The target is a TfoX/Sxy family protein from an unclassified Brevundimonas.

Target sequence, possibly a single domain: MIFALLDDGVVWLKGDDALGEAFVAAGSRPFTFPTKDGRTMSMSYWTLPETALDDPEEAVAWARRSLEVAVKKASGKKPRPVT

Starting nanobody, numbered sequentially along the chain: QVQLVESGGGLVQAGGSLRLSCAASGYTDNIVLIGWFRQAPGKEREGVAAMFADVGFGLYADSVKGRFTISRDKGKNTVYLQMDSLKPEDTATYYCAALVTTEDGKLYDQWGQGTQVTVSS

Computed backbone of the complex, before any changes:
Amino acid sequence: MIFALLDDGVVWLKGDDALGEAFVAAGSRPFTFPTKDGRTMSMSYWTLPETALDDPEEAVAWARRSLEVAVKKASGKKPRPVT
Amino acid sequence: QVQLVESGGGLVQAGGSLRLSCAASGYTDNIVLIGWFRQAPGKEREGVAAMFADVGFGLYADSVKGRFTISRDKGKNTVYLQMDSLKPEDTATYYCAALVTTEDGKLYDQWGQGTQVTVSS
């Protein structure tokens, strides 16, 4: 299960529409990139809020919410994985 | 079930250094975030440092930034807290804690027993 990415020294956390709004309200930005046709695409990741970099308890709280989203997206239901 | 055991605490003079270890055993691949917390007598427990296990990114409370370093030895399932330039205010019981997932997608907090760090002036 992947919920966090490290890119260029920045931690990015997986989210959904609701959690993404909370991220933005906390000062986070979404991960986006332009396409060749001028559109902007998103990968459902947001930066870890800057305040959390000085507050491990806040970082854990964001991580817990991100993990709950990531687990739901990975399975969509109670998992009995065939791995 | 994940088990965490801290070691490396002790008595040290101000300005000195200690290295704490947190040995993890059991279903350690399910640890997604691991960190250090501390509690001094009469005070609330506070976060000291945390690491996103898969990406190896560490972060720190403002009061210890620049003095403490969290690191990991993936081969030994051990997380370290290097504590330099210790101050009497750093005196506390230090706990290792992990955020753990299960195959069912549930999350658990797992805590170690704690190790005492005492910094004398």

All structures and effects here are computed rather than measured, with each outcome drawn from comparing predicted interfaces.

The first variant makes four changes to the nanobody: Val32 to Gln, Phe57 to Tyr, Thr101 to Val and Leu107 to Val. In the starting design, Val32 in CDR1 touches the target's Phe3 and Leu67, while Phe57 in CDR2 rests on Leu6, Val11 and Leu53. In CDR3, Thr101 meets target Met1, and Leu107 lies along Arg64, Leu67 and Glu68. Together the changes are predicted to impair binding severely, and no reliable pose emerges. Two of them put polar groups against greasy surfaces, a plausible cost, but none can be singled out.

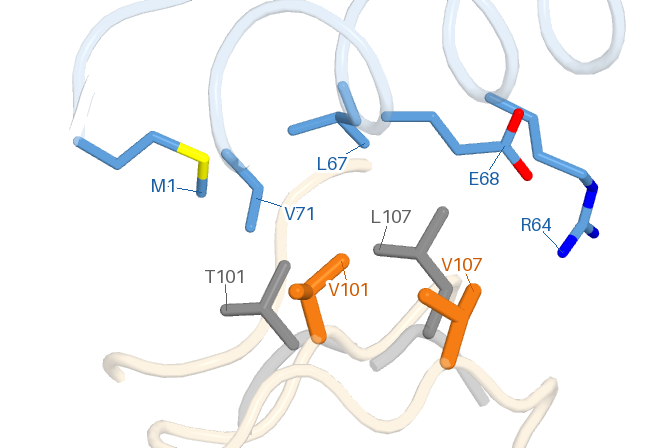
Leu107 to Val and Thr101 to Val, overlaid on the starting pose near Met1, Arg64, Leu67, Glu68 and Val71, with old side chains gray, new ones orange and target residues blue. Each close-up shows one of several predicted models, with close polar atoms joined by dashes; the discussion ignores those that don't recur across predictions.

Back on the starting design, the next variant changes Asp109 to Gln. This CDR3 aspartate forms a salt bridge with Arg64 on a target helix. Predicted binding is badly impaired, and the nanobody cannot be placed with confidence. Glutamine is longer and uncharged, so the lost attraction to the arginine is a likely cause.

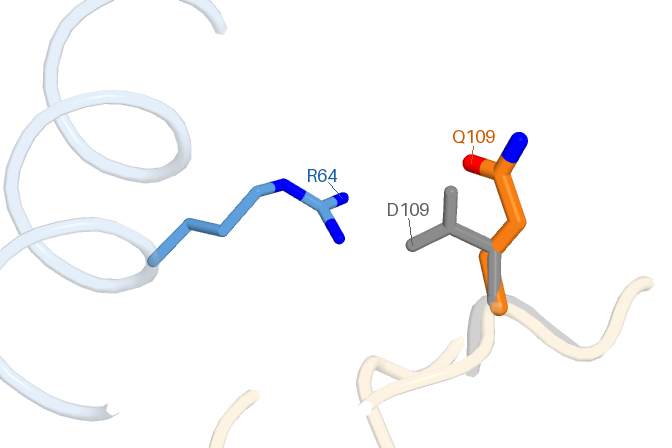
Asp109 to Gln, overlaid on the starting pose beside target Arg64.

Phe52 to Tyr adds a hydroxyl to a CDR2 ring that nestles among the target's Phe3, Val11, Leu13 and Leu48. The change is predicted to impair binding greatly, leaving no trustworthy pose. A hydroxyl buried in such oily surroundings would need extra room and would shed water with little chance of a replacement hydrogen bond.

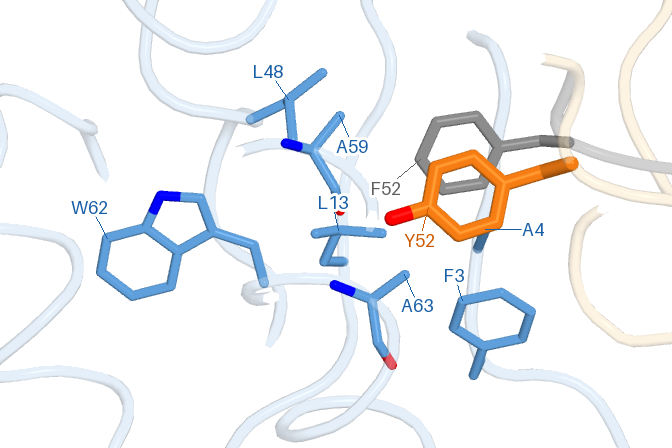
Phe52 to Tyr, overlaid on the starting pose among target Phe3, Leu13, Leu48, Trp62 and Ala63.

Another variant combines Val32 to Asn, Leu99 to Trp, Asp104 to Glu and Leu107 to Ile. Val32 and Leu107 flank the target's Leu67, Leu99 in CDR3 touches both Arg64 and Leu67, and Asp104 has no lasting contact. The set is predicted to impair binding heavily, again without a dependable pose. Both combinations so far make position 32 polar, which is suggestive, though both also alter Leu107 and other residues.

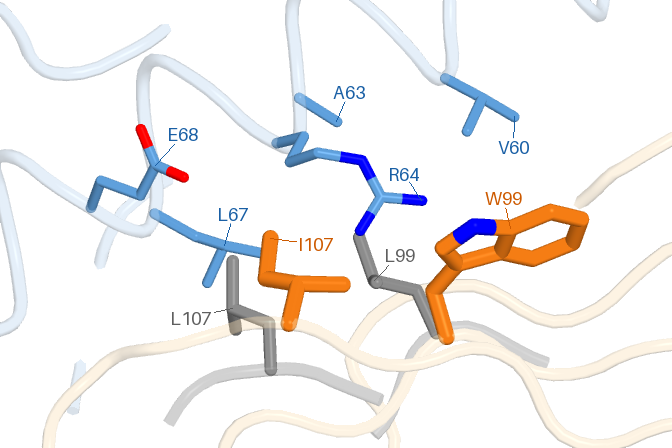
Leu107 to Ile and Leu99 to Trp, overlaid on the starting pose near target Val60, Arg64, Leu67 and Glu68.

Val55 to Ile lengthens a CDR2 side chain that sits against Leu5 and Leu6 on a target strand. This is predicted to improve binding. The isoleucine keeps those neighbors and also reaches Ala4 and Val11, while the nanobody's Phe52 trades its contact with target Leu48 for one with Ala4. The extra carbon probably covers more of the nonpolar strand surface. This variant becomes the current lead.

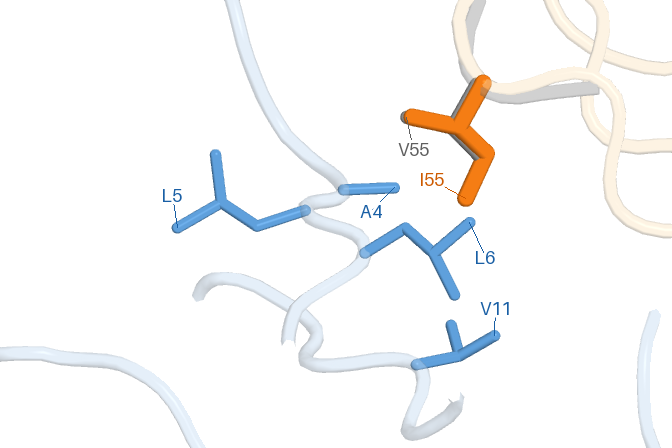
Val55 to Ile, with target Ala4, Leu5, Leu6 and Val11.

Ile55 to Glu then places a negative charge where the isoleucine meets target Ala4, Leu5, Leu6 and Val11. Binding is predicted to be sharply impaired, and no convincing complex forms. None of those side chains can pair with a carboxylate, so burying one here is probably expensive.

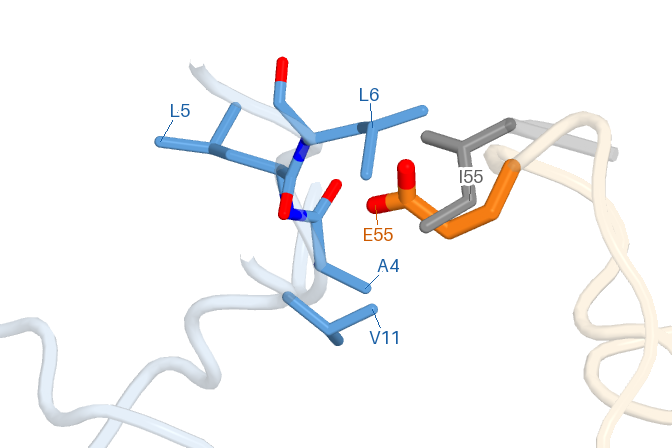
Ile55 to Glu, overlaid on the current lead's pose against target Ala4, Leu5, Leu6 and Val11.

In CDR1, Leu33 to Phe enlarges a residue that touches the target's Phe3, Val60 and Ala63. Predicted binding stays about the same. The ring holds on to Val60 and Ala63 and swaps Phe3 for Ala59, and the nanobody's Phe52 regains target Leu48. One set of hydrophobic contacts seems to substitute for another, and the current lead keeps its leucine.

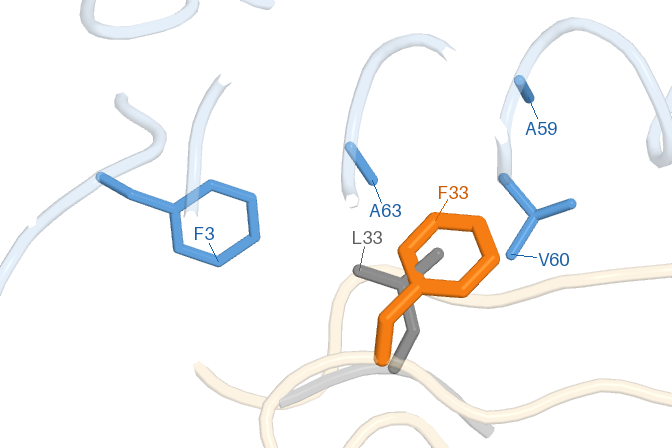
Leu33 to Phe, with target Phe3, Ala59, Val60 and Ala63.

Leu59 to Phe makes the same substitution in CDR2, where the leucine lies against target Leu53, Pro56 and Ala59. Here it is predicted to impair binding. The ring touches the same residues, but the nanobody's Ile55 loses target Leu5. The added bulk may nudge CDR2 off the strand without earning anything in return.

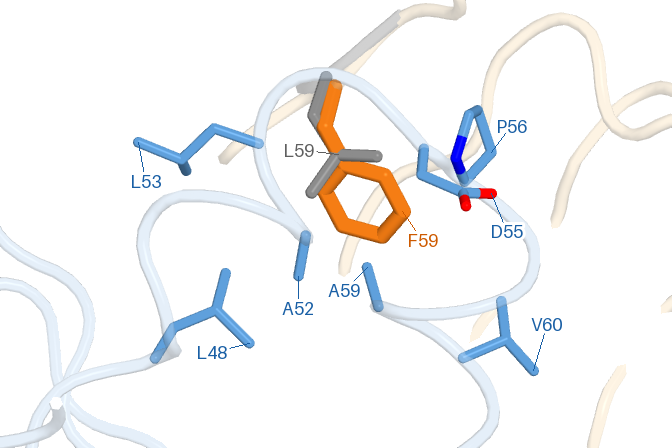
Leu59 to Phe, with target residues including Leu53, Pro56 and Ala59.

Leu59 to Ser puts a small polar residue on that same patch of Leu53, Pro56 and Ala59. The prediction is a large impairment of binding. Serine hydrogen bonds to the backbone of target Ala52 and Leu53, and its neighbor Tyr60 gains a backbone bond to Leu53. However, serine no longer reaches target Ala59. The nanobody's Leu33 and Ile55 also lose Phe3 and Leu5 respectively, and its Asp62 loses a backbone bond to target Asp54. The new hydrogen bonds apparently cannot repay the lost packing.

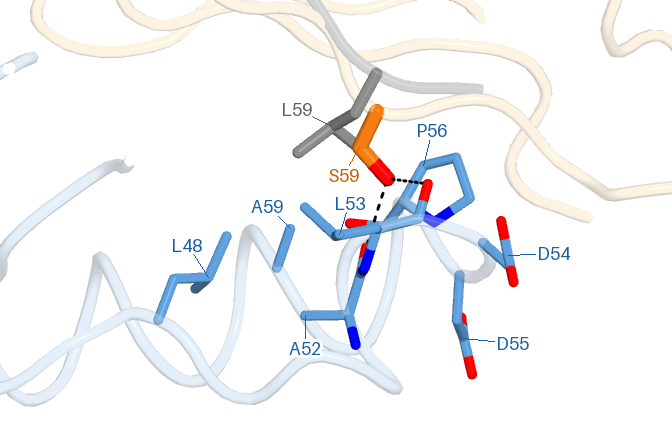
Leu59 to Ser, with target residues including Ala52, Leu53, Pro56 and Ala59.

Leu59 to Gly removes the side chain that covers this patch altogether. It too is predicted to impair binding drastically, this time with no reliable pose. Glycine would leave a gap and loosen the backbone, reinforcing the idea that this position needs a nonpolar side chain of moderate size.

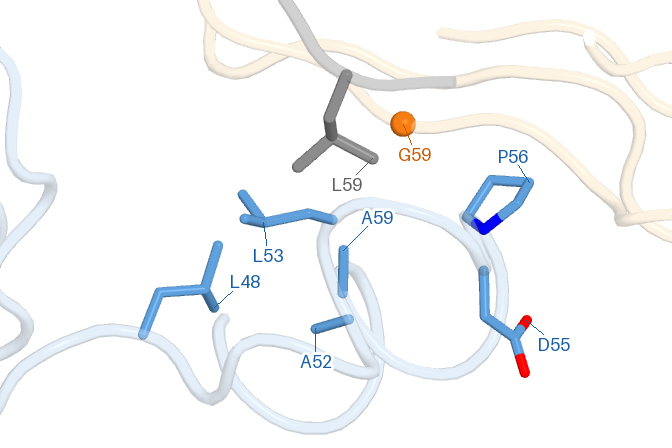
Leu59 to Gly, with target residues including Leu53, Pro56 and Ala59.

Asp109 to Asn keeps the shape of the residue paired with target Arg64 while removing its charge. Modelled binding is strongly impaired. The asparagine still hydrogen bonds to the arginine, but the salt bridge is gone. Taken with the glutamine result, this suggests that the negative charge matters in these designs and that a neutral amide is a poor substitute.

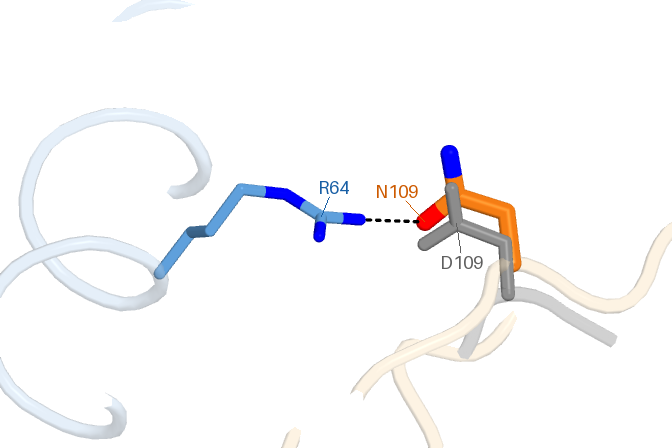
Asp109 to Asn, beside target Arg64.

Leu99 to Trp, seen earlier in a combination, now comes alone, replacing the leucine that touches target Arg64 and Leu67. It is predicted to improve binding, and the variant becomes the current lead. The tryptophan lies against Val60 and Arg64, giving up Leu67, and its broad ring plausibly suits both the valine and the arginine's long, flat-tipped side chain. Meanwhile the nanobody's Leu33 loses target Phe3, and Asp109 loses its salt bridge. That bridge is therefore dispensable in this setting, perhaps because the ring now engages Arg64. The result also shows how a combination can hide a useful change.

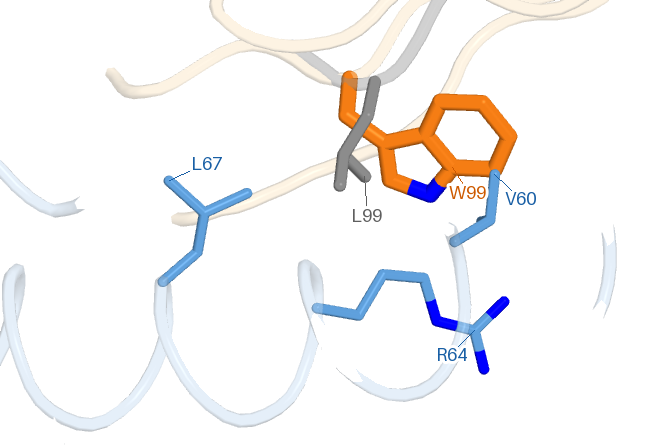
Leu99 to Trp, with target Val60, Arg64 and Leu67.

With Ile55 and Trp99 in place, Phe57 to Pro replaces the CDR2 ring that spans target Leu6, Val11 and Leu53. A severe impairment of binding is predicted, with no credible pose. Proline is probably too compact to cover those residues, and it may distort the backbone as well.

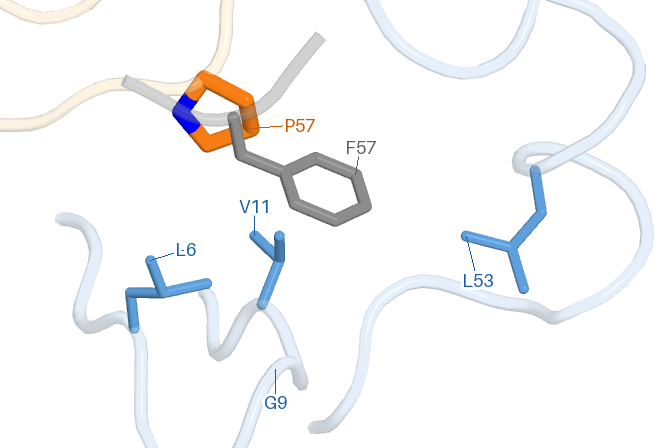
Phe57 to Pro, overlaid on the current lead's pose near target Leu6, Gly9, Val11 and Leu53.

Phe57 to Lys offers the same Leu6, Val11 and Leu53 a long, flexible chain with a charged tip. This is also predicted to impair binding greatly, and the placement becomes uncertain. Lysine has the reach, but it lacks a flat face, and these hydrophobic residues offer its charge no partner.

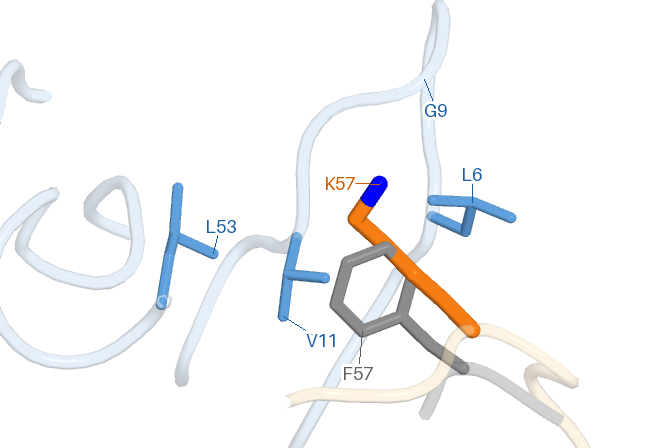
Phe57 to Lys, overlaid on the current lead's pose near target Leu6, Gly9, Val11 and Leu53.

Phe57 to Tyr keeps the ring over that cluster and adds only a hydroxyl. Predicted binding is again badly impaired, with no well-defined pose. As at position 52, the site seems to have little tolerance for a polar atom on the ring. This change alone could have been enough to sink the first variant.

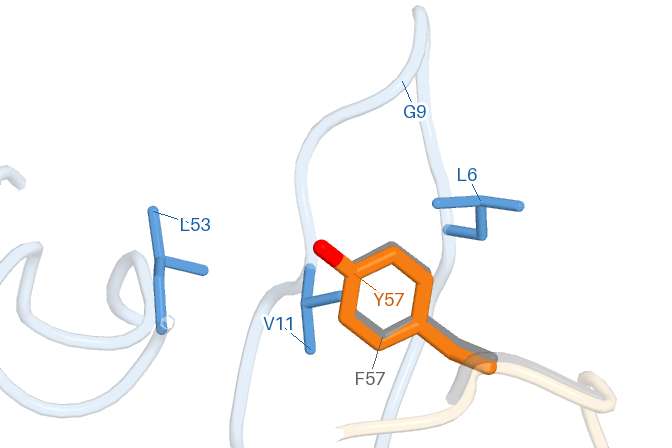
Phe57 to Tyr, overlaid on the current lead's pose near target Leu6, Gly9, Val11 and Leu53.

Leu33 to Ile moves the branch point of a side chain that now touches target Val60 and Ala63. The change is predicted to impair binding. Isoleucine retains only Ala63, although the nanobody's Leu107 picks up target Arg64. Leucine and phenylalanine both reach Val60, so branching next to the backbone may leave too little bulk where it is needed.

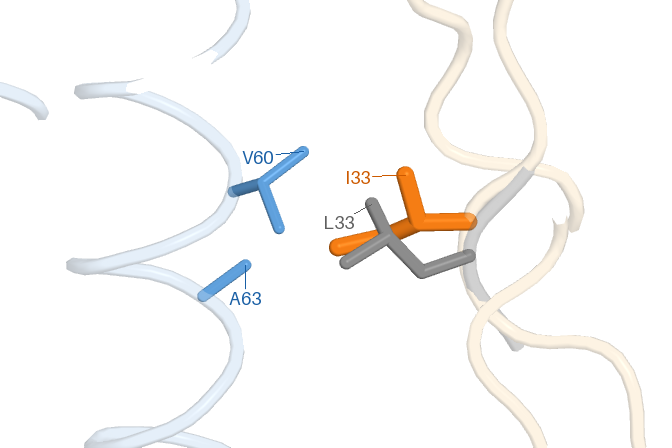
Leu33 to Ile, with target Val60 and Ala63.

Leu59 to Ile applies that swap to the CDR2 leucine, which in the current lead rests on target Pro56 and Ala59. Binding is predicted to be essentially unchanged. Isoleucine touches both and also Leu53, while the framework's Lys65 stays against target Asp54 but loses its salt bridge. Size and greasiness appear to matter more here than branching. The current lead retains Leu59.

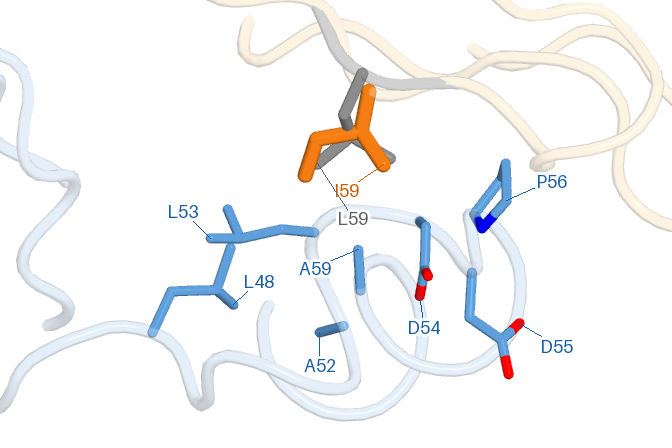
Leu59 to Ile, with target residues including Leu53, Asp54, Pro56 and Ala59.

A further variant brings together Ile34 to Val in CDR1, Ala53 to Ile and Asp54 to Glu in CDR2, and Thr101 to Val in CDR3. Of these nanobody residues, only Thr101 touches the target consistently, at Met1 and Val71. The combination is predicted to improve binding and is carried forward. Val101 keeps the same partners, and the other three positions still make no regular contact. Replacing threonine's hydroxyl with a methyl could suit those nonpolar neighbors, and the other changes might shape the loops. The contacts do not explain the gain, however, and no single change can take the credit.

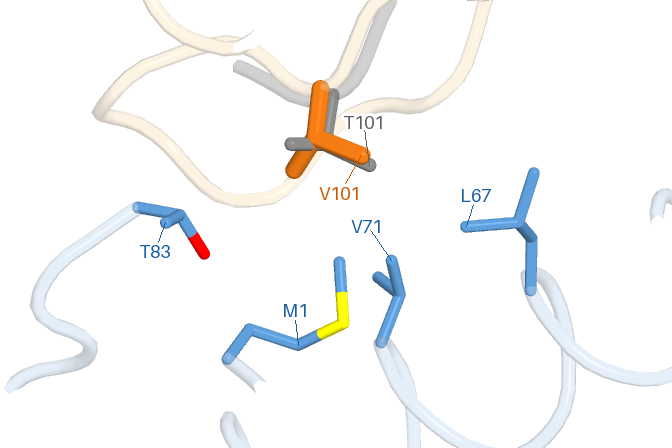
Thr101 to Val, with target Met1, Leu67, Val71 and Thr83.

That variant is the best design overall, carrying Val34, Ile53, Glu54, Ile55, Trp99 and Val101. Its modelled interface is confident, and it is predicted to bind far better than the starting nanobody.

Final sequence: QVQLVESGGGLVQAGGSLRLSCAASGYTDNIVLVGWFRQAPGKEREGVAAMFIEIGFGLYADSVKGRFTISRDKGKNTVYLQMDSLKPEDTATYYCAAWVVTEDGKLYDQWGQGTQVTVSS

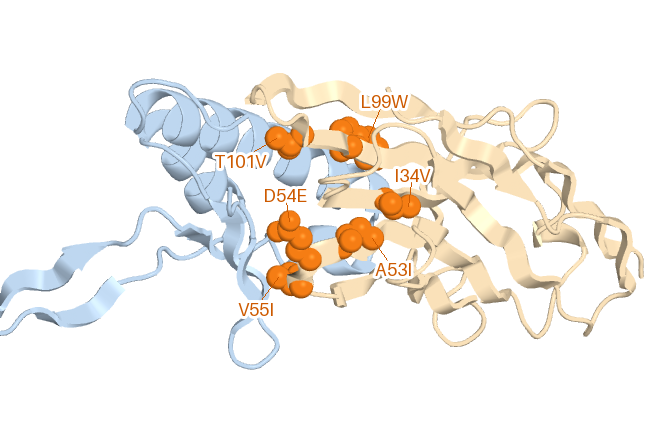
The whole final complex, with the target pale blue, the nanobody pale orange and the side chains that differ from the start shown as orange spheres.

For this target, the predictions favor a closely fitted hydrophobic surface centered on CDR2. They favor phenylalanine at nanobody position 52, against target Phe3, Val11 and Leu13, and again at 57, against Leu6, Val11 and Leu53. Isoleucine is preferred at 55, along the strand from Ala4 to Leu6, and either leucine or isoleucine suits 59, beside Pro56 and Ala59.

Along the target helix bearing Val60 and Arg64, they favor leucine or phenylalanine at nanobody position 33 and tryptophan at 99. Val32, Val101 and Leu107 extend the nonpolar contact over target Met1, Phe3, Leu67 and Val71, though none was tested alone. In the framework, Lys65 pairs with target Asp54 and the Gly47 backbone bonds to Glu57. Asp109 is best kept acidic, with the caveat that its salt bridge disappears once Trp99 is present.

The changes to avoid, on these predictions, are a hydroxyl on either CDR2 phenylalanine, a charge at 55 or 57, proline at 57, isoleucine at 33, and a tiny, polar or aromatic residue at 59.